# Designing a minibinder for a Mut7-C RNAse domain-containing protein

The target is a Mut7-C RNAse domain-containing protein from Methanomicrobia.

Target sequence: MKENKGEKELRFVTDRMLGKLSTWLRILGHDTVYAAEVKGKSVEGEEDEDKALVAFAEHEARILLTRDKNLASSARKRGVQCVQIKTDDAMEQLKELLRHNVFINLEPVPARCSECNARVRKVAEGEEAILREKSYVPASMVGKCEFWVCERCGRIYWEGGHWRNMRERLRQLK

Starting binder sequence: VTVEEVKKLIEESDLSEEEKQFLYQVAEFIAKYEGNEKLEEVYRLIKKNGAKAFLEYAKSNAYYKVLYLQ

All structures and binding outcomes here are computed predictions, with no laboratory measurements behind them.

## Step 1. What do L45W, N61Y, Y63W and Q70Y do?

Result: Predicted affinity falls, so the starting design remains the current lead.

Originally, binder L45 in helix 3 rests against target Y136, and binder N61 skims target W158. Binder Y63 meets target H162, N165 and M166, while the terminal Q70 hydrogen-bonds to target R169. The bulkier replacements may crowd these sites, but the variant cannot be placed reliably.

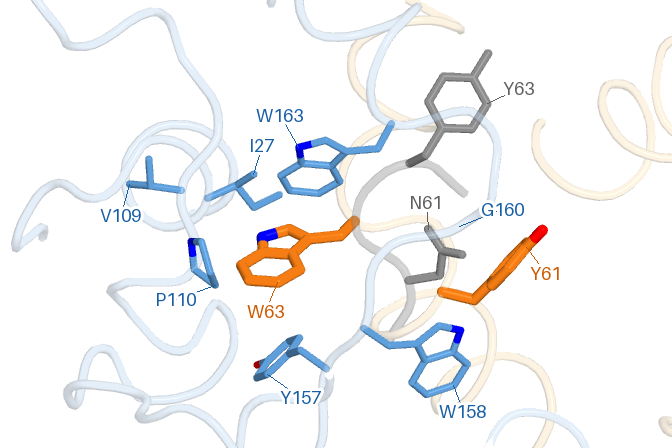
Binder Y63W and N61Y near target Y157, W158 and W163, with old side chains gray, new ones orange and target residues blue. Throughout, dashed lines are the polar contacts of just the one model drawn; the description keeps to bonds found in a majority of the models.

## Step 2. How do A53K and K65N fare?

Result: The variant is a poorer predicted binder and is set aside.

In the current lead, K65 in helix 5 hydrogen-bonds to target S114 and forms a salt bridge with target E115, which neutral asparagine cannot do. Binder A53 just brushes target S135 and Y136. With the new binding geometry uncertain, either replacement could be responsible.

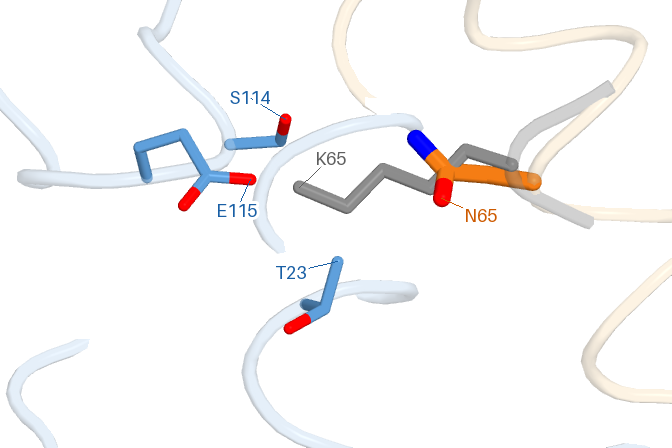
Binder K65N, overlaid on the earlier pose, near target T23, S114 and E115.

## Step 3. What happens with E41L and A62Y?

Result: Predicted affinity rises, and both replacements enter the current lead.

In the binder's loop, A62 touches only target W163. Tyrosine also reaches target I27 and Y157 and hydrogen-bonds to the target's R112 backbone, suggesting that its ring fills vacant hydrophobic space. Binder L41 keeps the contact with target P138 but gives up a hydrogen bond to target S140. Either replacement may contribute.

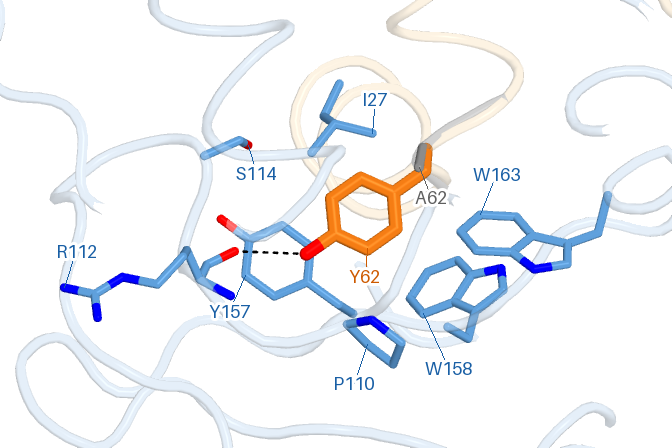
Binder A62Y among target I27, R112, Y157 and W163.

## Step 4. What follows from E56F and Y57F?

Result: This design is predicted to bind far more weakly and is dropped.

In binder helix 4, E56 lies against target Y136 and pairs with the positive target R155, while binder Y57 meets target P138 and W158. The replacements remove a charge and a hydroxyl, but no dependable complex emerges to show which matters.

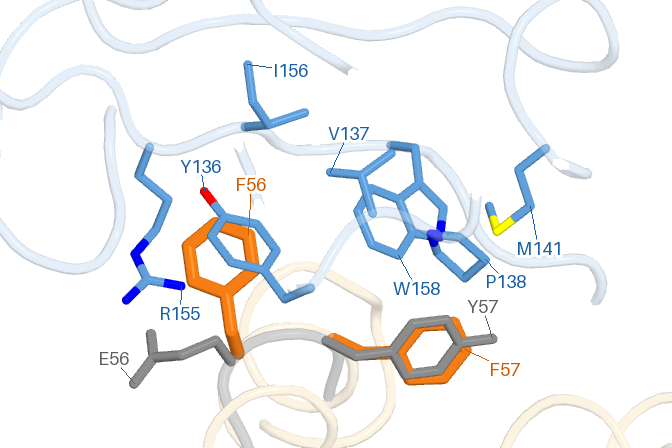
Binder E56F and Y57F, overlaid on the earlier pose, near target Y136, P138, R155 and W158.

## Step 5. What about N61M, K65A, V66I and Y68N?

Result: Predicted affinity rises sharply, and all four replacements are carried forward.

Binder M61 settles against target W158 and H162, where asparagine made little contact, plausibly because a flexible, nonpolar chain suits those rings. Binder A65 trades lysine's polar partners for packing and a backbone hydrogen bond with target W24. Binder I66 keeps target M166 and exchanges target W24 for H162. Binder N68 hydrogen-bonds to target K20, which tyrosine only grazed. The credit belongs to the set.

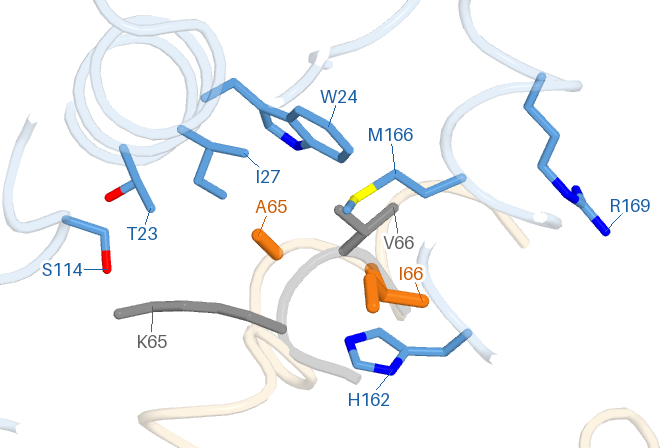
Binder K65A and V66I near target W24, S114, H162 and M166.

## Step 6. How do E34N, S60V, M61Y and Y62T affect binding?

Result: The variant is a much poorer predicted binder, so the current lead stands.

The binder shifts to a different pose, with its Y61 on target L173 and its T62 on target L106. Valine lacks the hydroxyl of binder S60, a residue that hydrogen-bonds to target R155 and the I156 backbone, and threonine cannot fill a tyrosine's space. Together these losses may undermine the original fit.

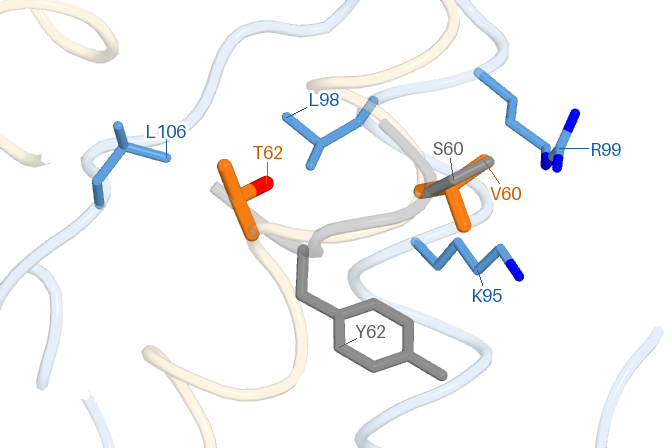
Binder Y62T and S60V near target R99 and L106, with the old binder overlaid on the new pose.

## Step 7. What comes of K59E and Y62F?

Result: Predicted affinity falls steeply, and the pair is not adopted.

Binder K59 sits near the similarly charged target R155. Glutamate makes a salt bridge there, but binder E56 loses its own, perhaps through competition. Binder F62 retains target I27, Y157 and W163 while swapping target S114 for M166. These contacts do not readily explain so large a drop.

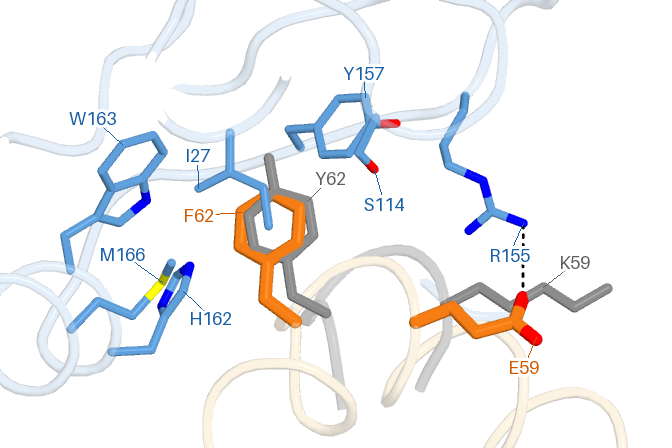
Binder Y62F and K59E near target I27, R155, Y157 and W163.

## Step 8. Where do L45Y, K59Y, A65N and N68D take the design?

Result: Binding is predicted to be much weaker, and none is kept.

The current lead has L45 on target Y136, K59 on target R155, A65 on target W24 and N68 on target K20. Aspartate could in principle pair with that lysine, while the larger side chains elsewhere may fit badly. The variant's placement is too uncertain to tell.

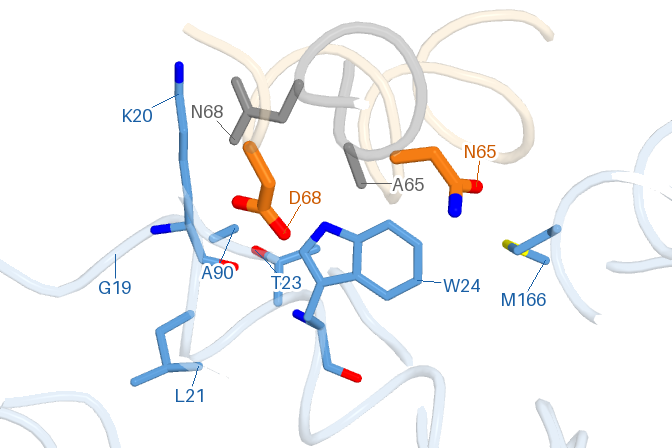
Binder N68D and A65N, overlaid on the earlier pose, near target K20, T23 and W24.

## Step 9. What is the effect of K59N and A65V?

Result: The design is predicted to bind more weakly, leaving the current lead unchanged.

Binder N59 scarcely reaches target R155, and binder V65 still touches target W24 but without alanine's backbone hydrogen bond. Binder E56 also loses its salt bridge, and binder Y62 its contact with target W163. The pair may disturb how the neighboring residues sit.

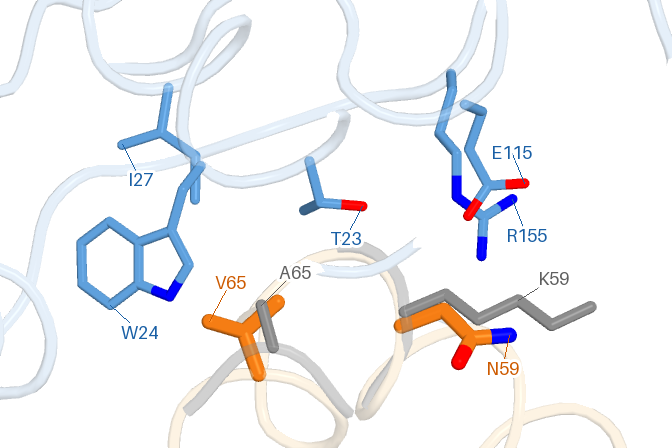
Binder A65V and K59N near target W24, E115 and R155.

## Step 10. How does the binder respond to K48Q and N68Y?

Result: It becomes a far poorer predicted binder, and both replacements are discarded.

Binder position 48 has no consistent target contact before or after. Binder Y68 still leans on target K20 but lacks asparagine's hydrogen bond, and binder K59 parts from target R155. The missing bond may contribute, though this step does not isolate it.

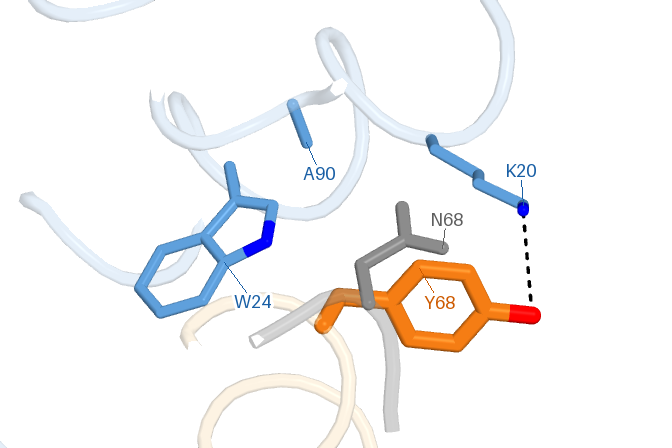
Binder N68Y near target K20, W24 and A90.

## Step 11. What do E56L and Y64W bring?

Result: Predicted affinity is essentially unchanged, and the current lead stays.

Binder L56 keeps target Y136 but loses the salt bridge to target R155. Binder W64 gives up a hydrogen bond to target E115 and spreads from target T23 onto K20, W24 and I27. Broader packing may offset the lost polar interactions.

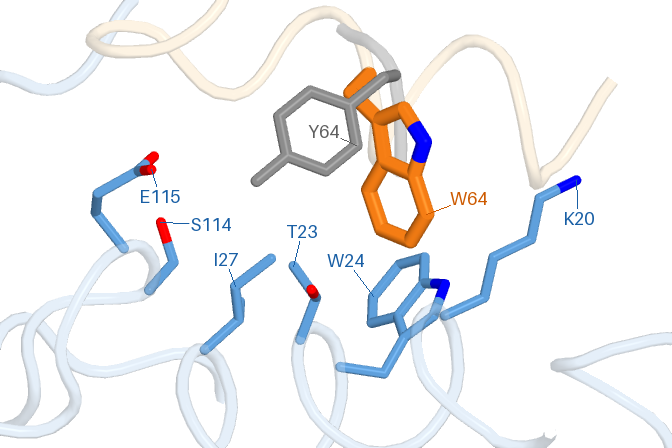
Binder Y64W beside target K20, T23, W24 and I27.

## Step 12. How do N36Q and Y62F play out?

Result: The design is predicted to bind far more tightly and becomes the current lead.

Binder F62 keeps tyrosine's contacts with target I27, S114, Y157 and W163 and adds target H162 and M166. Shedding the hydroxyl may suit this largely nonpolar pocket. Binder position 36 makes no lasting target contact, although an indirect effect is possible. Y62F also appears in step 7, so the accompanying replacement evidently matters.

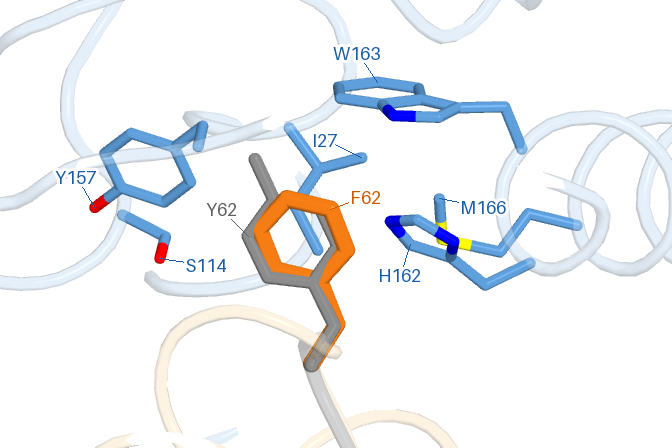
Binder Y62F among target I27, Y157, H162, W163 and M166.

## Step 13. What happens with K59G and M61Y?

Result: Predicted affinity falls a long way, and neither is retained.

Binder K59 lies against target E115 and R155, and binder M61 against target W158 and H162. Glycine may loosen helix 4, and tyrosine may fit less readily than methionine. No trustworthy pose is available to check either idea.

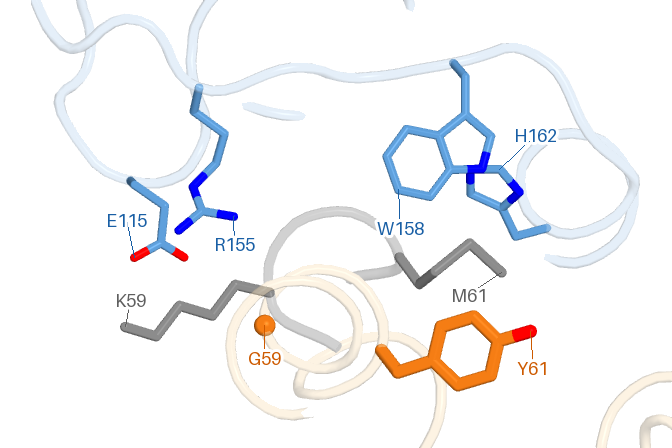
Binder M61Y and K59G, overlaid on the earlier pose, near target E115, R155, W158 and H162.

## Step 14. What do Y57F, K59R, M61A and F62Y do together?

Result: They give a poorer predicted binder, so the current lead holds.

Binder F57 preserves the contacts with target P138 and W158, and binder R59 keeps a positive charge near target R155 but no longer packs there. Binder A61 loses packing against target H162, while binder Y62 loses target S114, H162 and M166. Thinner packing is a plausible cause, despite some gains elsewhere.

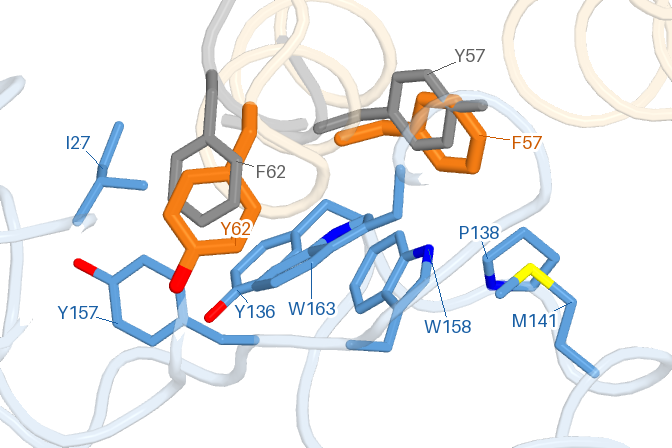
Binder F62Y and Y57F near target P138, Y157, W158 and W163.

## Step 15. What about Y57Q and K59R?

Result: The variant is predicted to bind much more weakly and is not taken forward.

Glutamine removes the binder ring that rests on target P138 and W158, while arginine keeps like charges together at target R155. Losing the ring may be costly, but the variant has no well-defined binding position to confirm it.

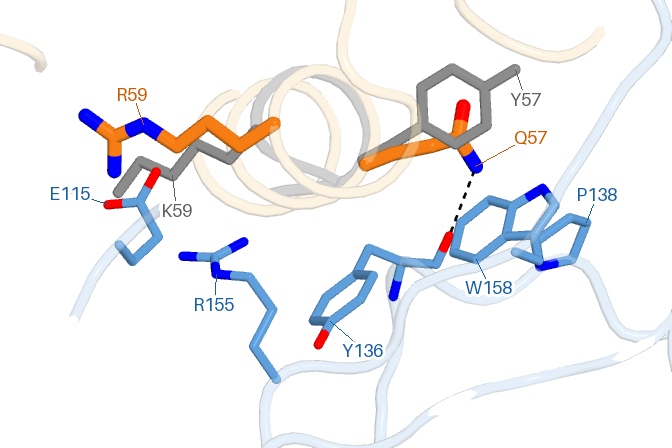
Binder K59R and Y57Q, overlaid on the earlier pose, near target P138, R155 and W158.

## What this target wants from a binder

The best design comes from step 12 and is predicted to bind far more tightly than the start. It carries N36Q, E41L, N61M, A62F, K65A, V66I and Y68N.

Final binder sequence: VTVEEVKKLIEESDLSEEEKQFLYQVAEFIAKYEGQEKLELVYRLIKKNGAKAFLEYAKSMFYYAILNLQ

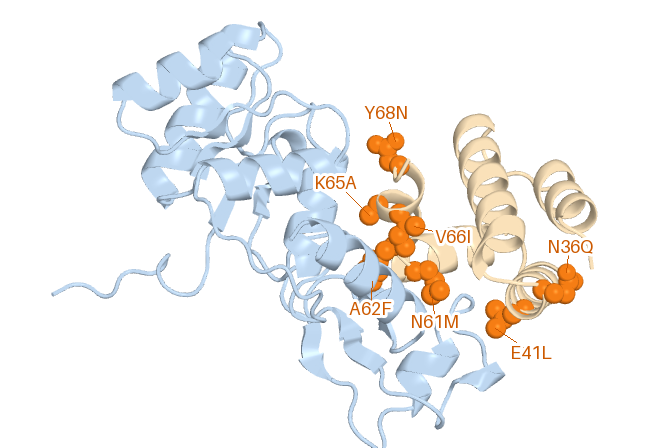
The final complex, with the target pale blue, the binder pale orange and side chains that differ from the start as orange spheres.

The predictions favor a hydrophobic center: phenylalanine at binder position 62 among target I27, Y157, W163 and M166, flexible methionine at 61 against target W158 and H162, and tyrosine at 57 on target P138 and W158. Alongside, binder E56 and S60 supply polar partners for target R155, although the salt bridge appears dispensable when Y64W accompanies its loss.

On the flanks, they favor binder leucines at 41 and 45 against target P138 and Y136. Helix 5 does best with small A65 at target W24, nonpolar I66 at target M166 and polar N68 at target K20.

The predictions disfavor designs with aromatics at binder positions 45 or 61, larger residues in place of A65, or replacements of Y57 or N68. Every variant that changes binder K59 also fares worse, despite its positive neighbor on the target. Because replacements always come in groups, these preferences for individual positions remain inferences.